Design review: a minibinder against SsrA-binding protein

A leucine on one of the target's strands offers a hydrophobic foothold in a site that also presents several lysines. The target is SsrA-binding protein from Candidatus Kaiserbacteria, and the binder is a 68-residue miniprotein. All structures and binding effects here are computed, not measured, and may be mistaken.

Target sequence: MSPSATLVSHPRARYDFEILETLTAGVSLLGTEVASLKKNQGKLVGSYVKLIKGVPMLLGAHIPPFQVANAPKDYSPTRDRALLLNKKEIAKLERELHEKNLTLIPLRFFRGGPHIKLEIALAKGKKKFDKRETIKKRDISRDIARKI

Starting binder: EIYFDELVDGGSIRFAFDPEDNELLVVAPEPGAVYMYVDVEDEADAREQAEELARNPFFVEVLRRLAQ

Predicted starting complex, target first:
């Protein structure tokens, strides 16, 4: 069994979230991004995964280009990146994310062989306020703004 | 690799099955040479998943923009 090699990890995932389940996803990477990840460059802090029109999408992850001259002219280090999960995994996530108030977060880019993959987690946030308290505070703030 | 050429979306995205590792491969060969991999049970499973991906216009458009 070949050991997996972590290239970039989310340093605060376990601190901010309760990890319930992990999945391995393919990730849409440019050659310049692959080179950067192999040099351990990139940041997953603040990123998340969302299902958009049936496609899991990695949002907010930062990958610098390895050589700026080789990157597309309009390259964004935080571009949206399509992920690849099998059909059964997507169906499960659609159900669980909708019903259980859970979220998907990236844990790490890693090599489980010759290819870079993304480990993602079905997770529950550990925020100080529950979601009802956060919603109530937002609604109060909006009411005040409308009166001004 | 075993390519599913009937699923080619005008030549910009190709699907293939790798029997050695039991993976579906999605390739956008030019100019970025994007490669994505997912585990599958066998060739029939890979074809079924590739067909579903090929029918998803959002997925196809995301990869085409990346390959530009």
């Amino acid at each position: 069994m070949s050991p997996s090699a972590t290239l970039v990890s989310h340093p605060r995932a376990r601190y901010d979230f309760e990890i319930l389940e992990t999945l391995t996803a393919g990730v849409s990477l440019l050659g310049t991004e692959v080179a950067s990840l192999k040099k351990n460059q990139g940041k997953l802090v603040g990123s998340y995964v969302k299902l958009i029109k049936g496609v899991p999408m990695l949002l907010g992850a930062h990958i610098p280009p390895f050589q700026v001259a080789n990157a597309p002219k309009d390259y964004s280090p935080t571009r949206d990146r399509a992920l690849l999960l099998n059909k059964k995994e997507i169906a499960k996530l659609e159900r669980e994310l909708h019903e259980k108030n859970l979220t998907l977060i990236p844990l790490r880019f890693f090599r489980g062989g010759p290819h870079i993959k993304l480990e993602i987690a079905l997770a529950k946030g550990k925020k100080k306020f529950d979601k009802r308290e956060t919603i109530k505070k937002r609604d109060i703030s909006r009411d005040i703004a409308r009166k001004i | 690799e075993i390519y599913f050429d009937e699923l080619v979306d005008g030549g910009s995205i190709r699907f293939a099955f790798d029997p050695e590792d039991n993976e579906l491969l999605v390739v956008a060969p030019e100019p970025g040479a994007v490669y994505m991999y997912v585990d599958v049970e066998d060739e029939a499973d890979a074809r079924e998943q590739a067909e579903e991906l090929a029918r998803n216009p959002f997925f196809v458009e995301v990869l085409r923009r990346l390959a530009q």

That leucine, target L84, initially meets binder M36, V38 and L53. Each trial mutates the baseline, meaning the best binder so far, and its mutations carry forward only if the prediction improves.

Trial 1 changes Y to W at position 37, L to S at 53 and L to V at 63. Binder Y37 hydrogen-bonds to target G26 and H115, while the leucines respectively touch target L84 and graze S28. Consider this set, which tends to worsen predicted binding greatly. No reliable pose emerges, perhaps partly because serine withdraws hydrophobic cover from target L84.

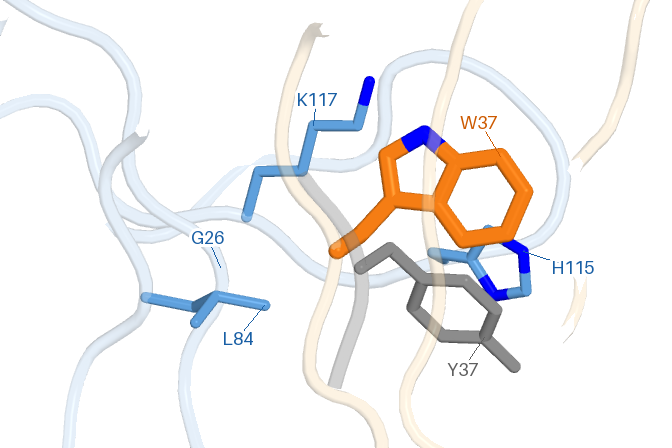
Y to W at position 37 near target G26, L84, H115 and K117, with the old side chain gray, the new orange and target residues blue. These views use one predicted model apiece and draw its polar contacts as dashes; the description keeps to bonds found in a majority of the models.

Trial 2 changes L to H at position 24, V to T at 62 and L to Y at 66. The originals respectively graze target L84, touch M57 and rest against L30 and R79. Bottom line: poorer predicted binding. Binder T62 keeps target M57 and adds A82, but the histidine makes no lasting contact and the tyrosine loses target L30, suggesting weaker hydrophobic packing.

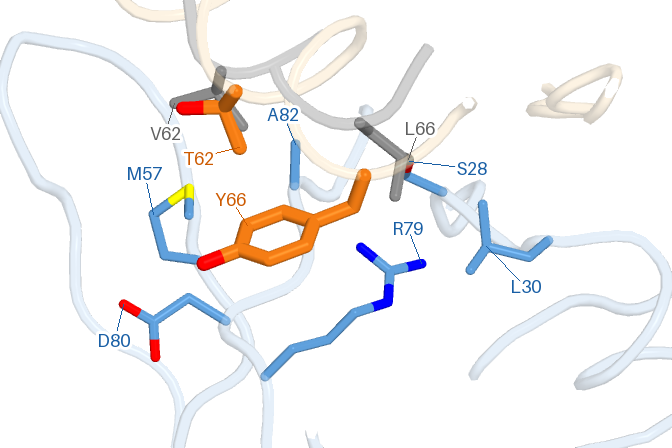
L to Y at position 66 and V to T at 62, near target L30, M57, R79 and A82.

Trial 3 changes V to A at position 34, F to R at 58 and L to I at 63. Binder V34 and L63 border target S28, and the phenylalanine, on the second helix, nestles against target I52, K53, V55 and M57. The modelled hold is far looser, with no dependable pose. A charge probably suits this largely nonpolar patch poorly.

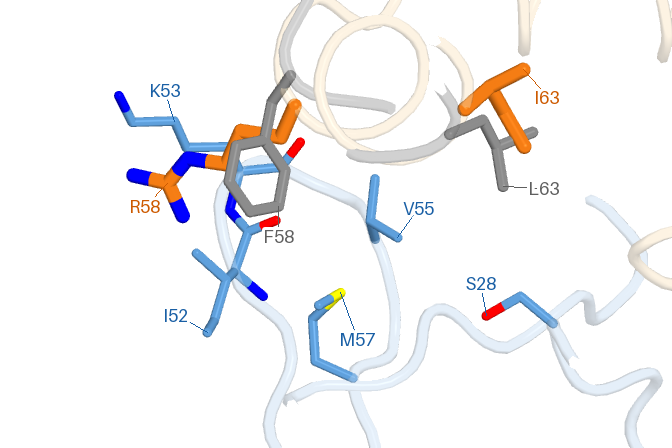
F to R at position 58 and L to I at 63, overlaid on the baseline pose near target S28, I52, V55 and M57.

Trial 4 changes G to S at position 32, Y to R at 37 and Q to V at 49. The glycine skims target L30 and G31, the tyrosine meets G26 and H115, and the glutamine meets N86 and K87. With these applied, predicted contact should weaken sharply. The binder's placement becomes uncertain, leaving no contacts to explain why.

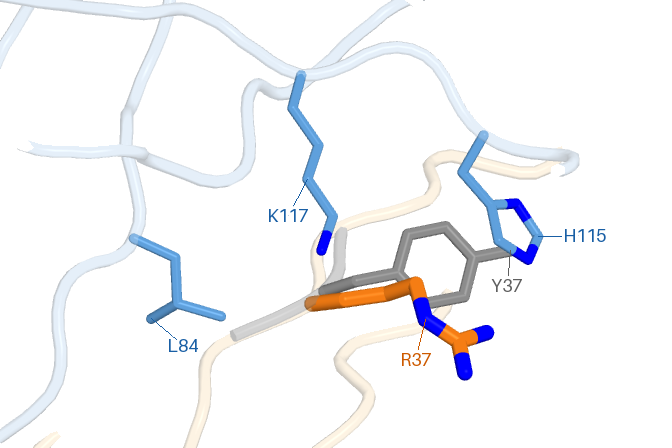
Y to R at position 37 near target L84, H115 and K117.

Trial 5 changes Y to Q at position 37, N to V at 56 and F to K at 58. The rings lie against target H115 and the V55 patch, and the asparagine hydrogen-bonds to the backbone of target K53. This combination tends to make computed binding much worse. No clear pose remains, plausibly because both aromatic surfaces go.

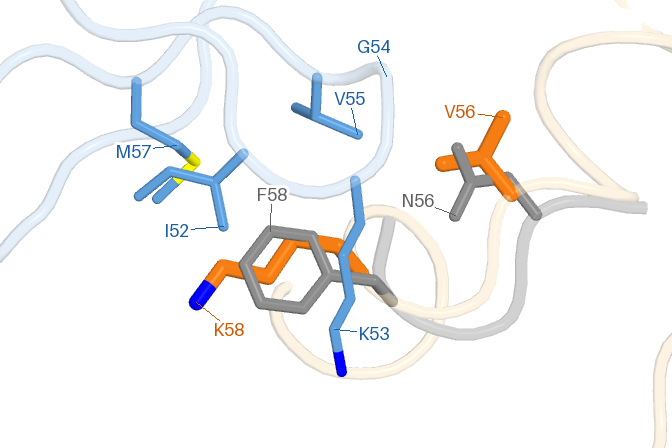
F to K at position 58 and N to V at 56, overlaid on the baseline pose near target I52, K53, V55 and M57.

Trial 6 changes E to D at position 23, E to M at 48 and E to Q at 52. The first glutamate forms a salt bridge with target K117, the others with K87. The bottom line is much poorer predicted binding, without a settled pose. Shortening one acid and neutralizing the others may undo the charge pairing.

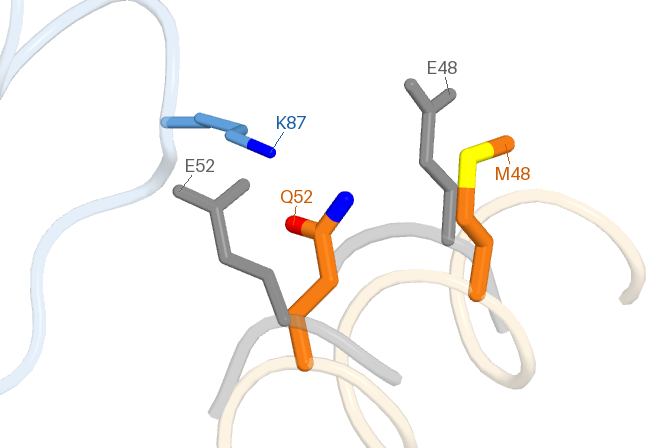
E to Q at position 52 and E to M at 48, beside target K87.

Trial 7 changes M to L at position 36, D to Q at 39 and N to V at 56. The methionine spans target V27, S28 and A82 through L84, the aspartate brushes N86 and K117, and the asparagine bonds to K53. The expected hold is far looser, and the pose is unresolved. Branched leucine may fit badly, or the lost polar groups may matter.

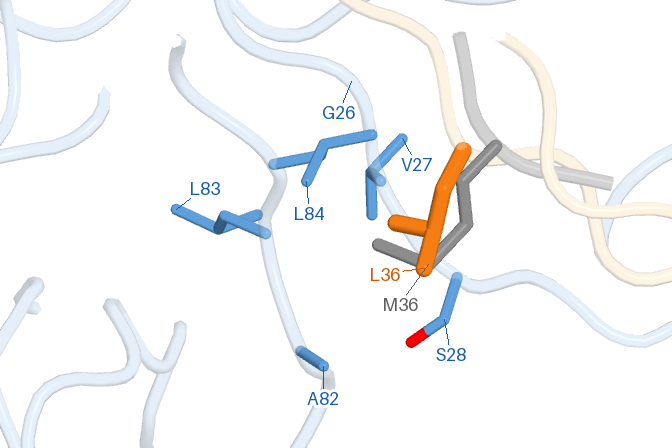
M to L at position 36 among target V27, S28, A82 and L84.

Trial 8 changes E to K at position 23, V to G at 26 and E to K at 52. The acids pair with target K117 and K87, and the valine grazes target L84. When these are applied, modelled contact should weaken greatly. No credible pose appears, likely because lysines now face lysines, though glycine could also destabilize the binder's strand.

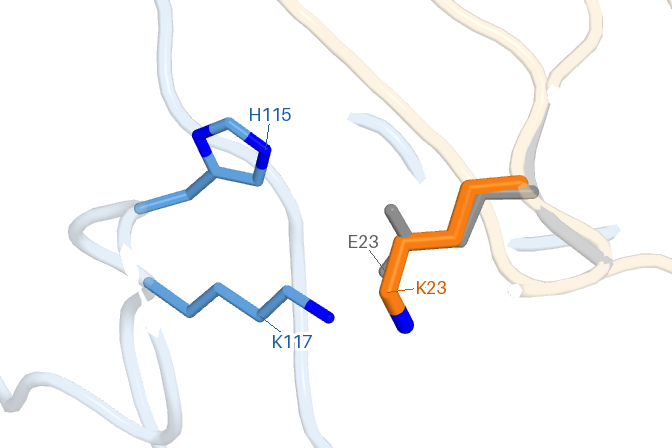
E to K at position 23, overlaid on the baseline pose near target H115 and K117.

Trial 9 changes N to E at position 56, F to Y at 58 and F to R at 59, all at the patch around target K53 and V55. Consider this trio, which tends to worsen predicted binding severely. The binder has no reliable placement, suggesting that the patch tolerates added polarity poorly.

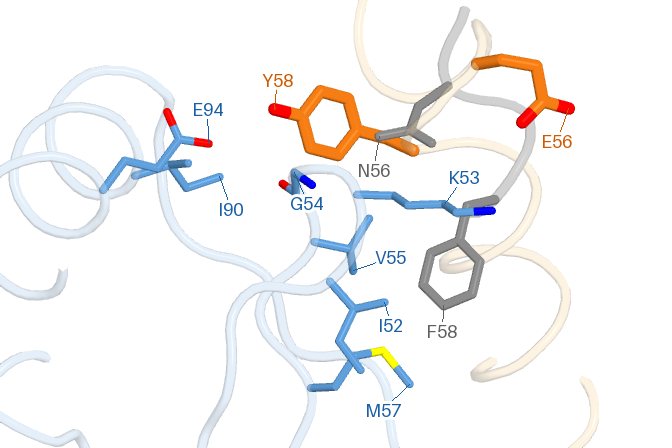
F to Y at position 58 and N to E at 56, overlaid on the baseline pose near target I52, K53, V55 and M57.

Trial 10 changes E to Q at position 23, F to A at 58 and L to Y at 63. The originals respectively pair with target K117, cover the V55 patch and skim S28. Bottom line: far poorer computed binding, with the pose in doubt. Losing both a salt bridge and a ring is a plausible cause.

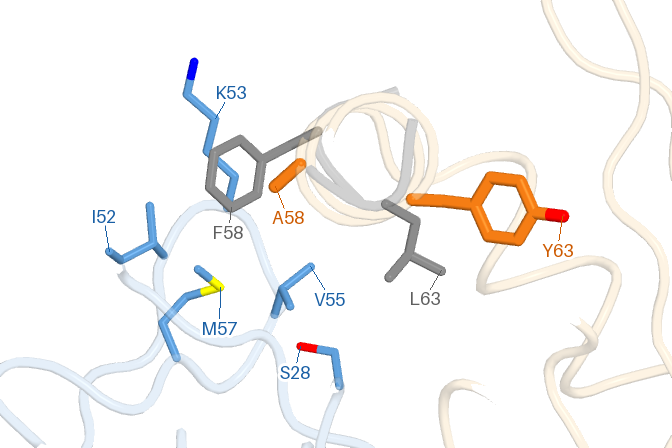
F to A at position 58 and L to Y at 63, overlaid on the baseline pose near target S28, I52, V55 and M57.

Trial 11 changes V to A at position 34, E to Q at 41 and F to T at 58. The originals meet target S28, K88 and the V55 patch, respectively. The predicted hold is much looser. No firm pose results, perhaps because threonine is too small to replace the ring.

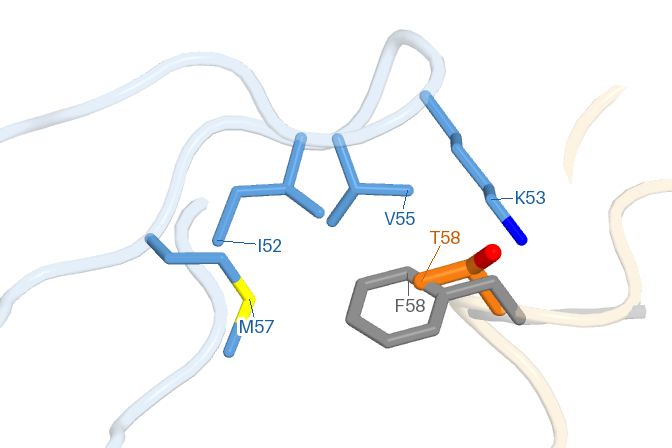
F to T at position 58 near target I52, K53, V55 and M57.

Trial 12 changes M to A at position 36, Q to L at 49 and F to L at 59. The methionine spans the target strands bearing V27 and L84, the glutamine meets target N86 and K87, and the phenylalanine touches V55. With these applied, predicted contact should strengthen greatly, and this becomes the baseline.

The alanine only grazes the target, binder L49 keeps target N86, and binder L59 reaches target L84 as well as V55. Binder Y35 gains a backbone hydrogen bond with target L29, and binder D21 and E23 gain target P114 and H115, respectively. Some contacts go, including the hydrogen bond from binder Y37 to target H115. Smaller side chains may let the binder's third strand seat better, but no mutation is tested alone.

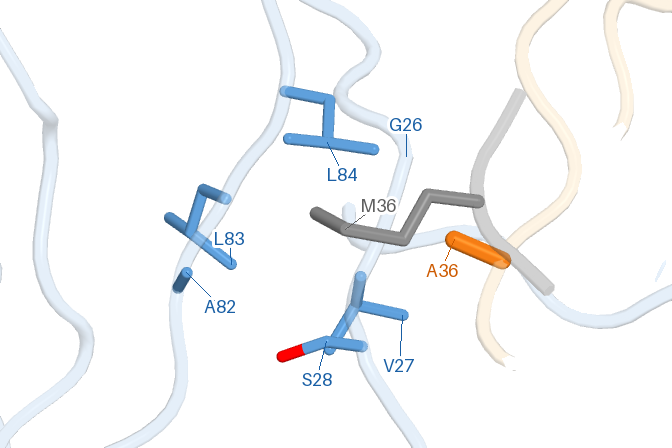
M to A at position 36 among target V27, S28, A82 and L84.

Trial 13 changes G to R at position 32, Y to R at 35 and L to G at 66. The glycine has no stable partner, the tyrosine's backbone bonds to target L29, and the leucine touches L30. This set tends to leave predicted binding about the same, so the baseline stands. Binder R32 reaches target P72 and the backbone bond survives, but binder G66 only skims target L30. Gains and losses may cancel.

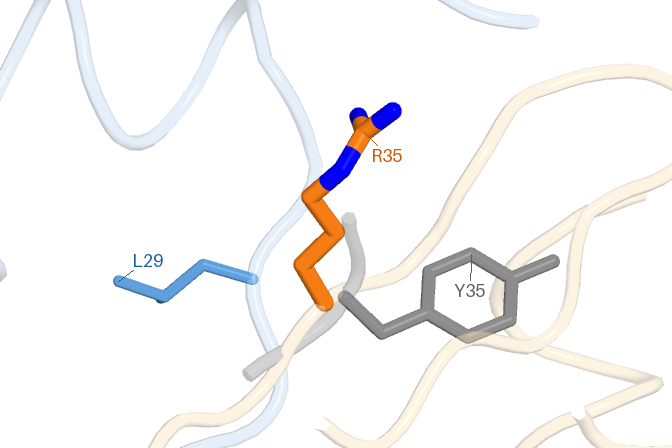
Y to R at position 35 beside target L29.

Trial 14 changes E to R at position 23, D to T at 39 and L to Y at 66. Both acids pair with target K117, and the leucine rests on target L30. The bottom line is much poorer modelled binding, with no trustworthy pose. The lysine probably suffers from losing its acidic partners and facing an arginine.

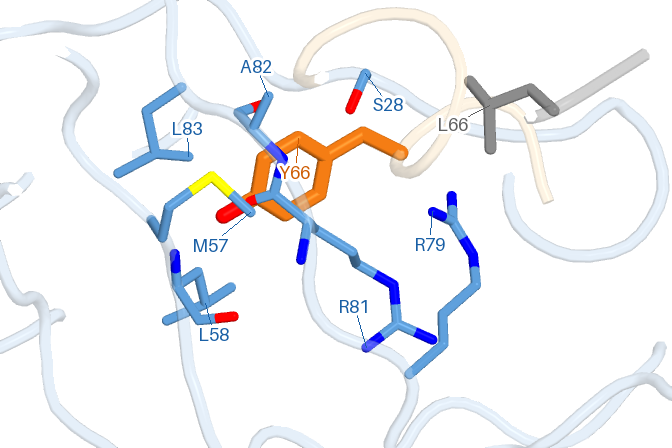
L to Y at position 66, overlaid on the baseline pose near target S28, M57, R79 and A82.

Trial 15 changes L to Y at position 53, V to M at 62 and Q to L at 68. The leucine touches target L84, the valine brushes M57 and A82, and the glutamine has no regular partner. The predicted hold is far looser. Binder Y53 adds a hydrogen bond to the backbone of target L85, and binder M62 and L68 meet target M57 and P72. However, packing on target P114 and a bond to the K87 backbone disappear, so the added bulk may shift the binder.

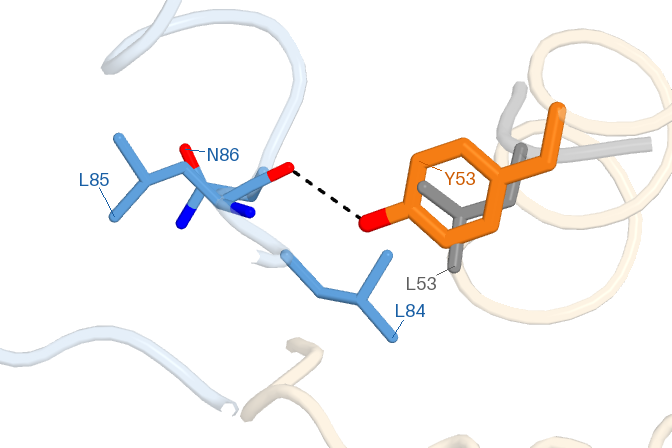
L to Y at position 53 near target L84, L85 and N86.

Trial 16 changes D to W at position 21, E to I at 23 and L to F at 59. The acids engage target P114, H115 and K117, and the leucine bridges target V55 and L84. When these are applied, computed contact should weaken sharply. No convincing pose remains, possibly reflecting lost polar pairing as well as the restored ring.

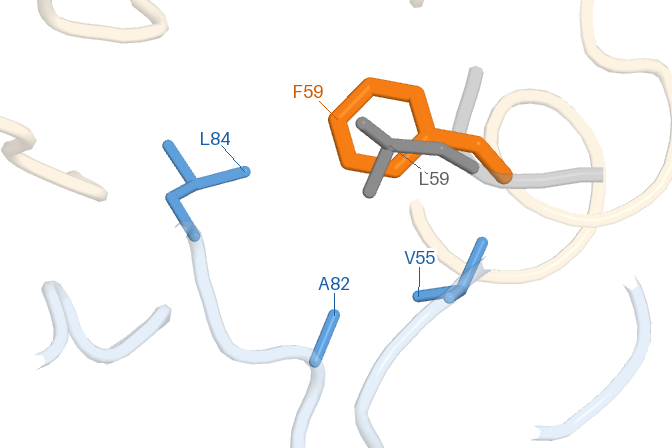
L to F at position 59 near target V55, A82 and L84.

Trial 17 changes G to R at position 32, Y to R at 35 and R to A at 55. Only the tyrosine has a steady contact, through its backbone to target L29. Consider this set, which tends to improve predicted binding and becomes the baseline. Binder R32 lies against target L30 and P72 and forms a salt bridge with D74, while binder R35 keeps the backbone bond and A55 has no stable partner. The salt bridge may help, but trial 13 has both arginines without a gain, so keeping binder L66 or removing R55 probably matters too.

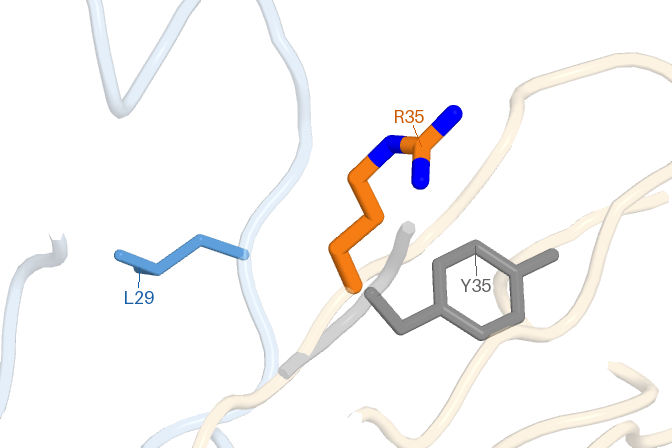
Y to R at position 35 beside target L29.

The best design combines the mutations of trials 12 and 17 and has a confidently modelled interface. It is predicted to bind far better than the start.

Final binder: EIYFDELVDGGSIRFAFDPEDNELLVVAPEPRAVRAYVDVEDEADARELAEELAANPFLVEVLRRLAQ

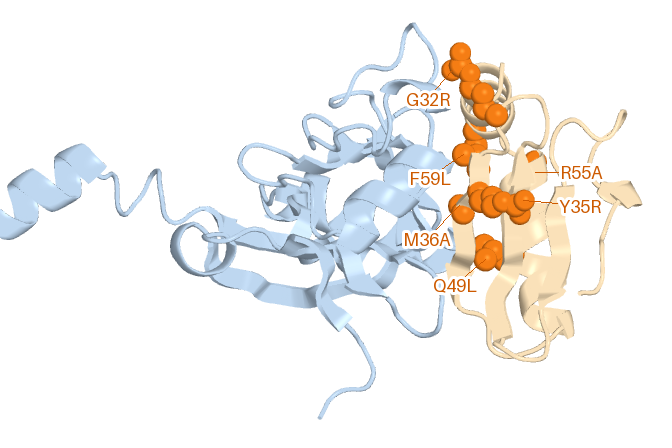
The final complex, with the target pale blue, the binder pale orange and side chains that differ from the start as orange spheres.

The predictions favor compact hydrophobic side chains around target L84, supplied by binder V26, A36, V38, L53 and L59. They also favor binder F58 on the target's V55 patch, L49 against target N86, and L66 against target L30. Binder position 35 pairs with target L29 through its backbone and accepts tyrosine or arginine. Around this core, the preferred design has acids at 23 and 39 for target K117, glutamate at 52 beside target K87, and arginine at 32 for target D74.

The changes to avoid are small or polar replacements at binder position 58, loss of glutamate at 23, serine or tyrosine at 53, and tyrosine at 66. Replacing binder Y37 or N56 also accompanies much weaker predicted binding. Every trial combines mutations, so each of these single-position preferences remains an inference.